The site on this target, a cupin type-2 domain-containing protein from Actinomycetes, posed a mixed chemical problem. A binder had to cover aromatic and aliphatic side chains on strands and loops, satisfy exposed backbone groups, and lie against a terminal helix where alanines alternated with polar and charged residues.

Target sequence: MHAFSWTPDDMVFEAEYNVAGRRLFPWPGVPEPFWGGAWVSVPEGETSTSHNHDENEMFFIFEGTGVMRIGDEERRVSKGDTIFITPFKDHTLTNDTDKPLIFLTIWWGGAEAEAKRAAAEEASA

The starting design was a 77-residue minibinder with two helices: SNEAAKAMLRKRIEYAKRYIEEYEEMVKRVEKKIKKAAKDGDEKALKEAQELYAYLMSQKEHGKILLSIFQAILAML

Modelled complex:
Amino acid sequence: MHAFSWTPDDMVFEAEYNVAGRRLFPWPGVPEPFWGGAWVSVPEGETSTSHNHDENEMFFIFEGTGVMRIGDEERRVSKGDTIFITPFKDHTLTNDTDKPLIFLTIWWGGAEAEAKRAAAEEASA
Amino acid sequence: SNEAAKAMLRKRIEYAKRYIEEYEEMVKRVEKKIKKAAKDGDEKALKEAQELYAYLMSQKEHGKILLSIFQAILAML
Repeated sequence: MHAFSWTPDDMVFEAEYNVAGRRLFPWPGVPEPFWGGAWVSVPEGETSTSHNHDENEMFFIFEGTGVMRIGDEERRVSKGDTIFITPFKDHTLTNDTDKPLIFLTIWWGGAEAEAKRAAAEEASA
Repeated sequence: SNEAAKAMLRKRIEYAKRYIEEYEEMVKRVEKKIKKAAKDGDEKALKEAQELYAYLMSQKEHGKILLSIFQAILAML
């Protein structure tokens, strides 16, 4: 069984992104999937590092509230909100509170994932 | 809005379903390769096809997991 928790005790700070997180993959002996995911906590008073990528991404806000920025758009988000981030859009999430801001992120698609799918298609032909 | 989020999740559910279907088609083709390699006594081709089968089945199962996640989130909205 491979299991872990979204609690702060199971999260590891990722300095590149300025958040604490626990990636869902990889697992020893398990082929990496076409998608990825992580539980993420934005530290109190902090903003996640602005970045973009060629994958689609979805945040599901599990706990807390904060400010989501995607490109030039900005919105306050809270528990139960689902945010979709399209490829190559710069994005940040700010925890402007003194309480935990926790979300689940899922990402998929992009050139690497498509290359893996195309290779599998070719090999199976 | 909540309805916009639901619509986006439904699109992602359809994406996951198509992904599962694509990998299922690949699995079916590799099942034929396994049968042929076994019939021909080609042990190298059999091993390679079995390894590819295991990989494809794992990817199909990952697609089912992703589908379940999107469906669970939709149910909470």

All structures and binding outcomes here were computed, and none was measured in an assay. Each trial made substitutions in the working design, the best binder predicted so far, and was compared with it.

## Trial 1: Leu56 and Phe70

With proline in place of Leu56 and tryptophan in place of Phe70, predicted binding was far weaker. No reliable pose emerged. Proline could have disrupted the second helix, or tryptophan could have crowded the target's Met58, Ile106 and Trp108, where Phe70 had rested.

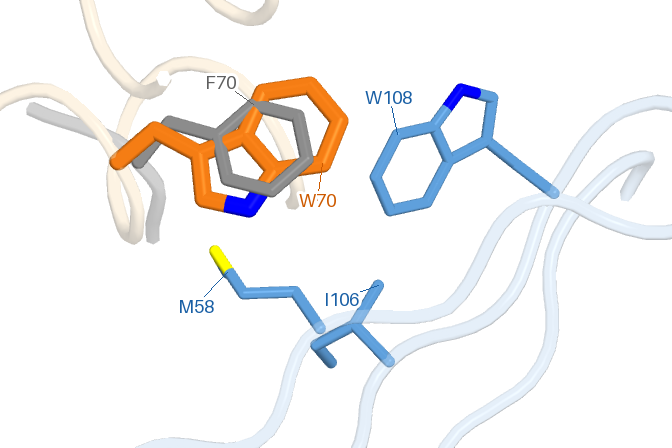
Tryptophan in place of Phe70, overlaid on the earlier pose near Met58, Ile106 and Trp108, with the old side chain gray, the new orange and target residues blue. Each close-up shows one of several predicted models, with close polar atoms joined by dashes; the text goes by what most predictions agree on, which may be fewer bonds.

## Trial 2: His62 and Leu77

Asparagine in place of His62, with tyrosine in place of Leu77, was predicted to be binding-neutral. Asn62 kept histidine's contacts, including hydrogen bonds to the target's Pro31 and Trp35. Tyr77 added hydrogen bonds to target Gly80 and Thr82, while binder Leu9 left target Phe84. Neither substitution was kept.

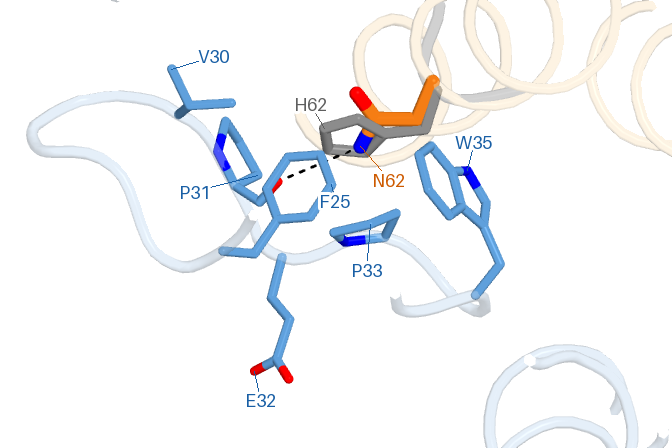
Asparagine in place of His62, beside target Pro31, Pro33 and Trp35.

## Trial 3: Gly63

Valine in place of Gly63 gave a worse predicted binder. Valine pressed against the target's Phe34, which glycine had only grazed, but binder Tyr15 and Leu66 lost that ring, and Tyr15 also lost target Trp108. Glycine apparently left room that its neighbours needed.

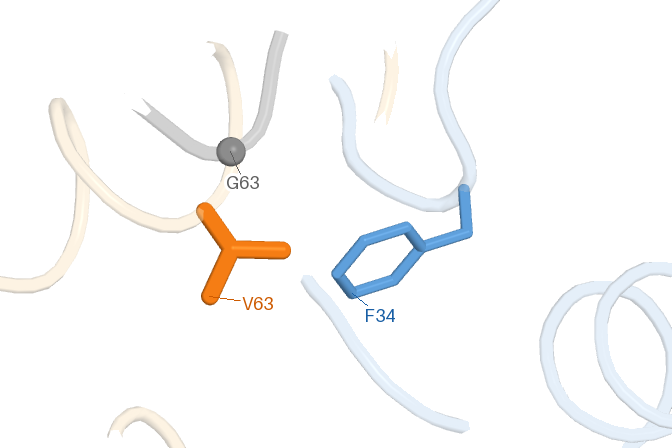
Valine in place of Gly63, beside target Phe34.

## Trial 4: Arg12 and Glu22

With isoleucine in place of Arg12 and glutamine in place of Glu22, modelled binding was stronger. Isoleucine retained the target's Trp108 and added Phe84, plausibly suiting these aromatics better than a charged side chain. Position 22 still only brushed target Arg117. The pair, never separated, entered the working design.

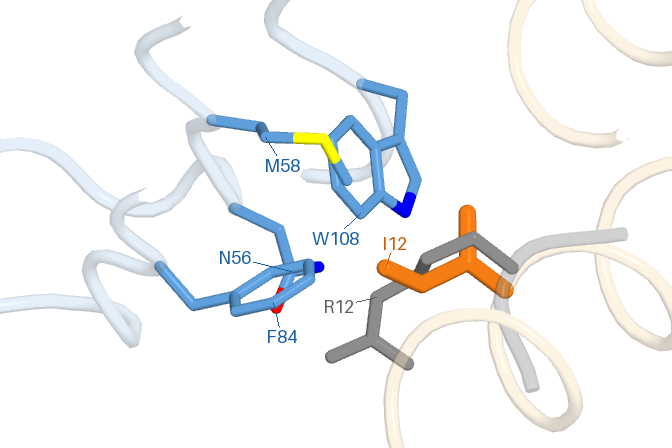
Isoleucine in place of Arg12, beside target Phe84 and Trp108.

## Trial 5: Met26 and Arg29

Glutamine in place of Met26, with histidine in place of Arg29, was a large predicted loss. Position 26 gave up the target's Ala120, and position 29 lost its salt bridge to Glu121 and hydrogen bond to Ser124. New contacts from binder Tyr19 and Tyr23 evidently did not compensate.

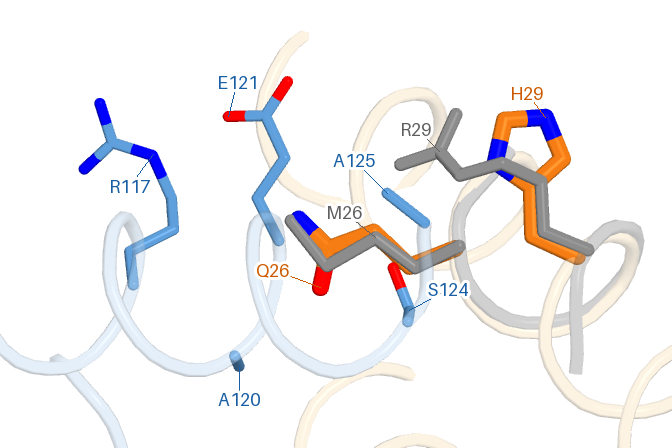
Glutamine in place of Met26 and histidine in place of Arg29, near target Ala120, Glu121 and Ser124.

## Trial 6: Arg29 and Leu66

Valine in place of Arg29 and isoleucine in place of Leu66 made a far worse predicted binder, with no dependable pose. Valine could not form arginine's salt bridge, and isoleucine's early branching may have fitted poorly against the target's Phe34 and Trp35.

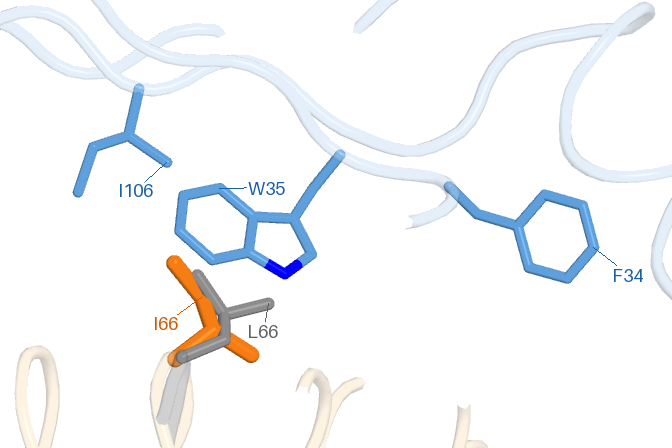
Isoleucine in place of Leu66, near target Phe34, Trp35 and Ile106.

## Trial 7: Ser58

With asparagine in place of the binder's Ser58, predicted binding was on par with the working design. Both small polar side chains lay against the target's Pro31, so little changed. Serine stayed.

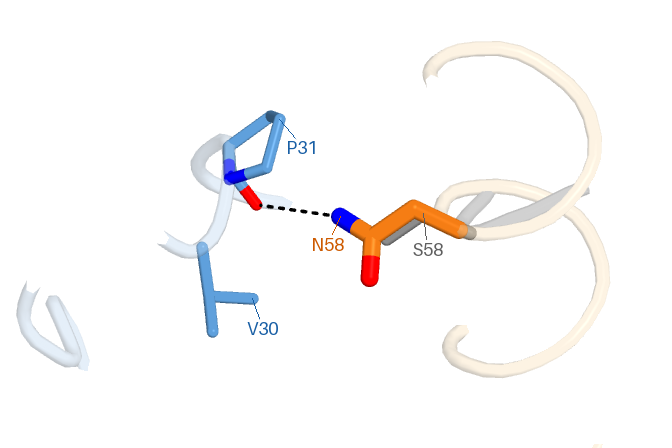
Asparagine in place of Ser58, beside target Val30 and Pro31.

## Trial 8: Leu56 and Leu66

Glutamine in place of Leu56, with methionine in place of Leu66, was a large computed loss. The complex had no trustworthy pose. Leu56 had scarcely reached the target but may have stabilized the binder's fold, and flexible methionine may have matched target Phe34 and Trp35 less well than leucine.

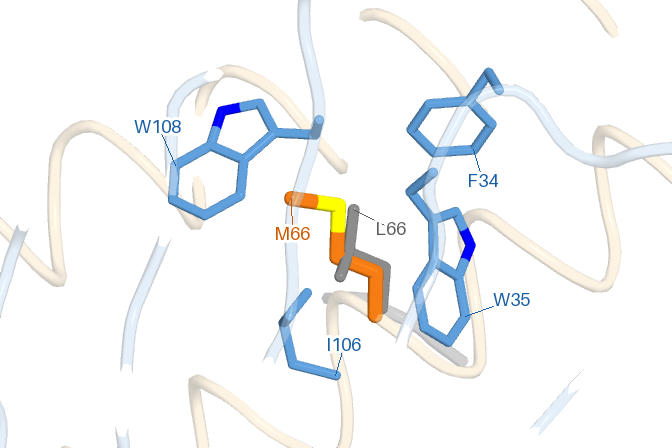
Methionine in place of Leu66, near target Phe34 and Trp35.

## Trial 9: Met8 and Arg29

Tyrosine in place of Met8 and threonine in place of Arg29 yielded a worse predicted binder. Tyrosine kept methionine's contact with the target's Phe84. Threonine lost the Glu121 salt bridge and hardly reached Ser124, the likelier cause, although binder Lys33 gained a hydrogen bond to that serine's backbone.

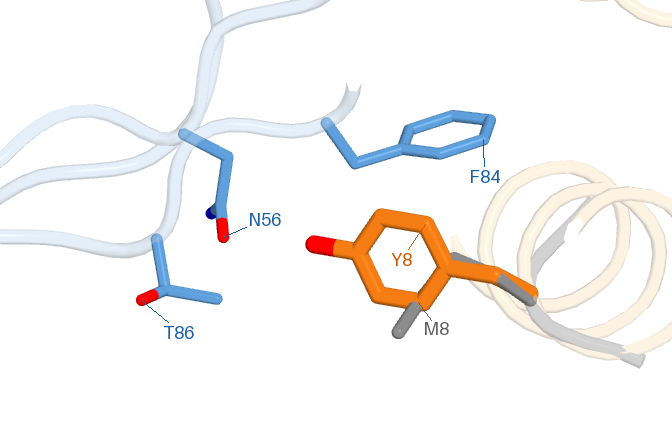
Tyrosine in place of Met8, beside target Phe84 and Thr86.

## Trial 10: Lys33 and Leu66

With leucine in place of Lys33 and isoleucine in place of Leu66, expected binding was far weaker. Leucine could not make lysine's hydrogen bonds to the backbone of target Ala123 and Ala125. Ile66 kept the target's Phe34 and Trp35 and added Ile106, while binder His62 lost target Phe25. Either substitution could have been responsible.

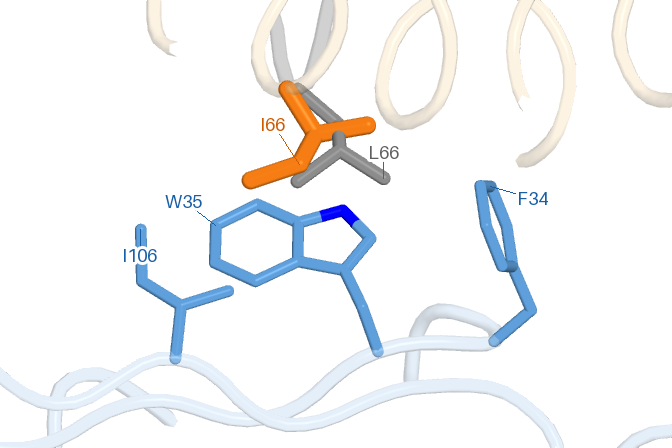
Isoleucine in place of Leu66, against target Phe34, Trp35 and Ile106.

## Trial 11: Leu52

Tyrosine in place of Leu52 was a large predicted loss. It kept the target's Ala123 and Ser124 and added packing and a hydrogen bond at Ala120, so the contacts did not explain the result. The ring may simply have been too bulky.

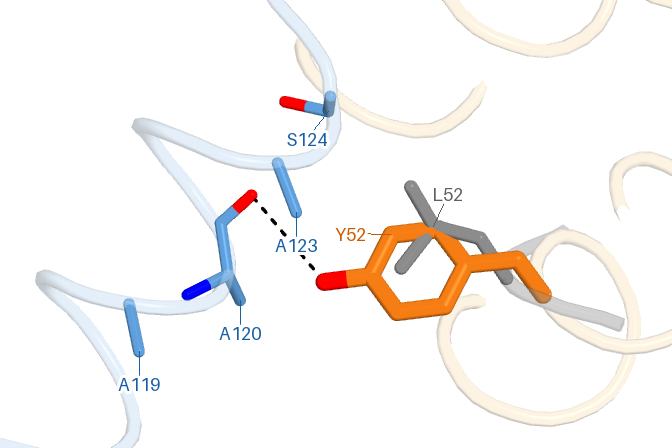
Tyrosine in place of Leu52, beside target Ala120, Ala123 and Ser124.

## Trial 12: Tyr23 and Leu66

Serine in place of Tyr23 and histidine in place of Leu66 produced a far worse modelled binder, without a credible pose. Serine was probably too short to replace tyrosine against the target's Arg117, and histidine brought polarity to the aromatic patch of Phe34 and Trp35.

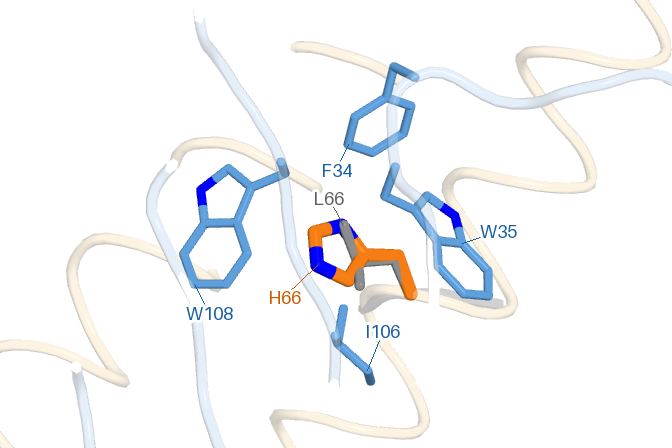
Histidine in place of Leu66, near target Phe34 and Trp35.

## Trial 13: Tyr19

With glutamine in place of Tyr19, predicted binding was stronger. Glutamine kept the target's Phe34 but gave up Arg117 and a hydrogen bond to the Ala113 backbone. Binder Tyr23 now reached Phe34, suggesting that the slimmer side chain let this region settle better. Gln19 joined the working design.

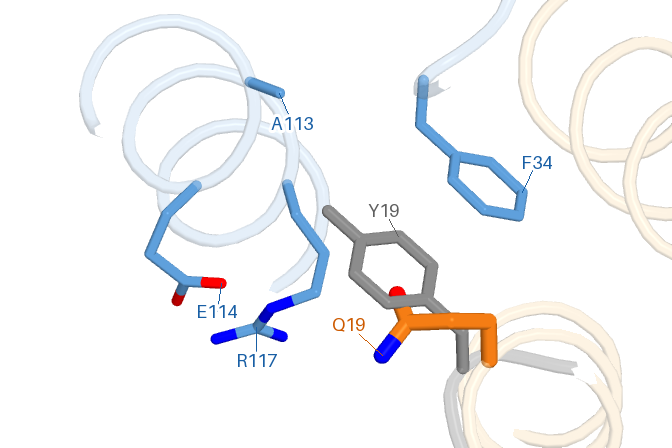
Glutamine in place of Tyr19, near target Phe34, Ala113 and Arg117.

## Trial 14: Leu9

Threonine in place of Leu9 was computed to be binding-neutral. Contact with the target's Phe84 faded, and binder Ile73 lost target Phe60, so this edge seemed forgiving. Leucine was retained.

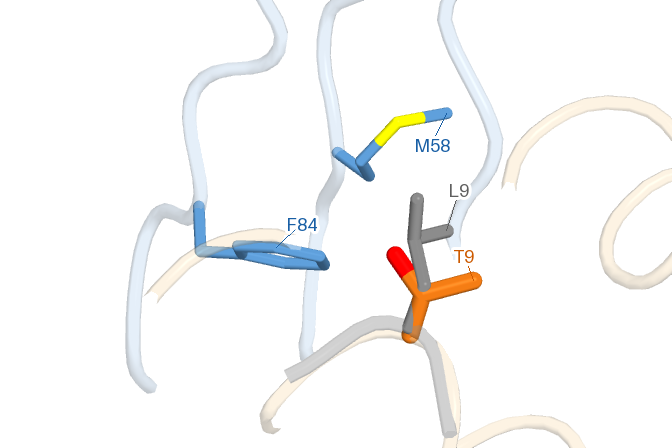
Threonine in place of Leu9, near target Met58 and Phe84.

## Trial 15: Ile12 and Tyr55

Alanine in place of Ile12 and tryptophan in place of Tyr55 gave a better predicted binder. Alanine kept the target's Trp108 but released Phe84, and binder Tyr15 gained packing against target Gly109. Tryptophan's broader ring spanned from target Pro31 to Ala120, linking loop and helix. Either could have helped, and both were carried forward.

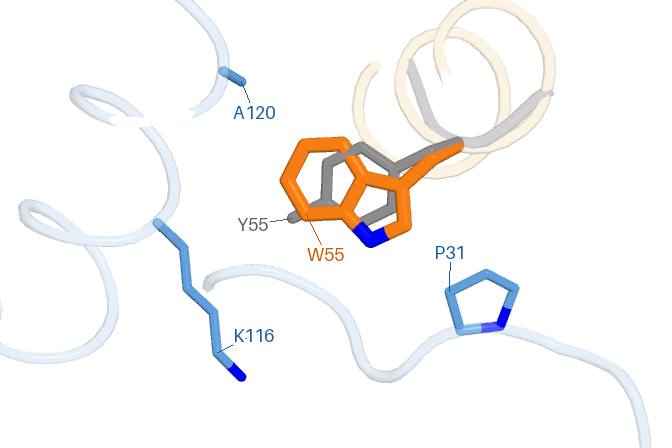
Tryptophan in place of Tyr55, beside target Pro31, Lys116 and Ala120.

## Trial 16: Met26 and Lys33

With arginine in place of Met26 and alanine in place of Lys33, modelled binding was far weaker. Arginine formed a salt bridge with the target's Glu121 but lost Ala120 and Ser124, and alanine made no lasting contact. Binder Arg29, Val30 and Leu52 also lost contacts, suggesting a loosened hold on the target's helix.

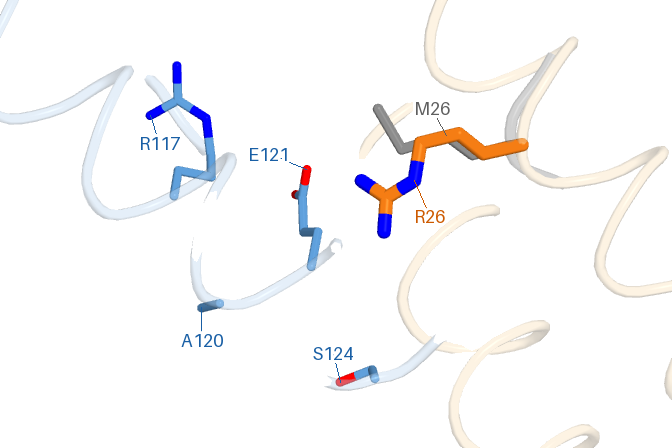
Arginine in place of Met26, near target Ala120, Glu121 and Ser124.

## Trial 17: Gly63 and Met76

Aspartate in place of Gly63, with arginine in place of Met76, was a large predicted loss. Arg76 still lay on the target's Phe60. Asp63 only grazed target Trp35, while binder Tyr15 and Gln19 left target Phe34 and binder Trp55 moved from Pro31 onto it. As with valine, a side chain at 63 may have disturbed this cluster.

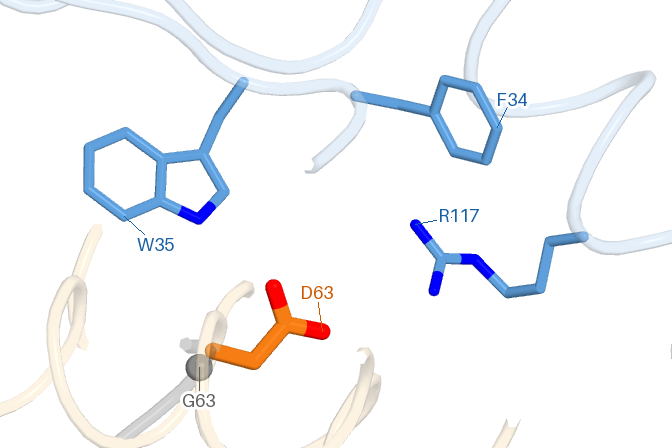
Aspartate in place of Gly63, near target Phe34, Trp35 and Arg117.

## Trial 18: Tyr15 and Arg29

Leucine in place of Tyr15 and serine in place of Arg29 made a worse predicted binder. Tyrosine had covered the target's Phe34, Trp108 and Gly109 and hydrogen-bonded to the Gly109 backbone, whereas leucine only skimmed Trp108. Serine touched target Ser124 but lost arginine's polar bonds. Both losses plausibly mattered.

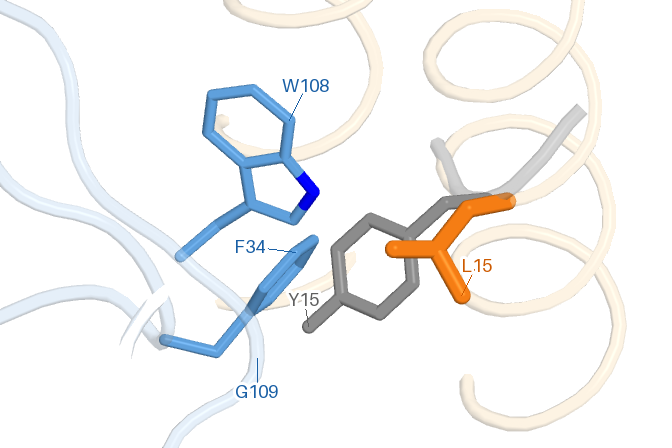
Leucine in place of Tyr15, near target Phe34, Trp108 and Gly109.

## The final design and the site

The best design came from trial 15 and differed from the start at Ala12, Gln19, Gln22 and Trp55. It was predicted to bind far better than the starting design, with a confidently modelled interface.

Final sequence: SNEAAKAMLRKAIEYAKRQIEQYEEMVKRVEKKIKKAAKDGDEKALKEAQELYAWLMSQKEHGKILLSIFQAILAML

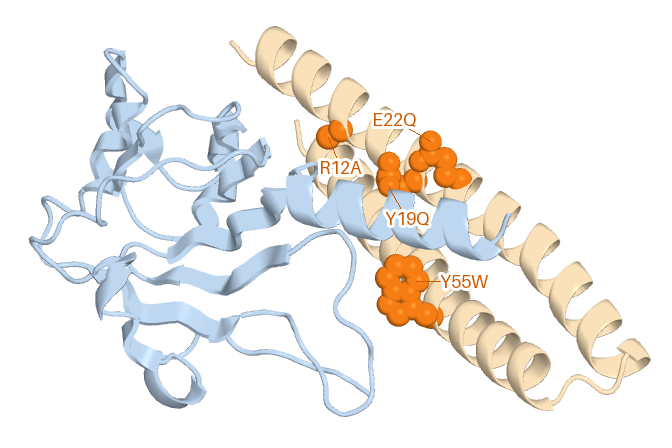
The final complex, with the target pale blue, the binder pale orange and side chains that differ from the start as orange spheres.

The predictions favored a closely fitted hydrophobic centre, with binder Tyr15, Leu66 and Phe70 over the target's Phe34, Trp35 and Trp108, glycine at 63 and glutamine rather than tyrosine at 19. Along the target's helix they favored nonpolar Met26 and Leu52, with long, basic Arg29 and Lys33 reaching Glu121 and the terminal backbone. Alanine at 12 and tryptophan at 55 were favored as a pair, while binder positions 9 and 58 tolerated the polar replacements tried.

The clearest things to avoid, each tested alone, were valine at 63 and tyrosine at 52, both of which added contacts yet weakened predicted binding. Every variant that replaced Met26, Arg29, Lys33, Leu56 or Leu66 also fared worse, though always with a second substitution, so the predictions favored keeping those residues without isolating their contributions.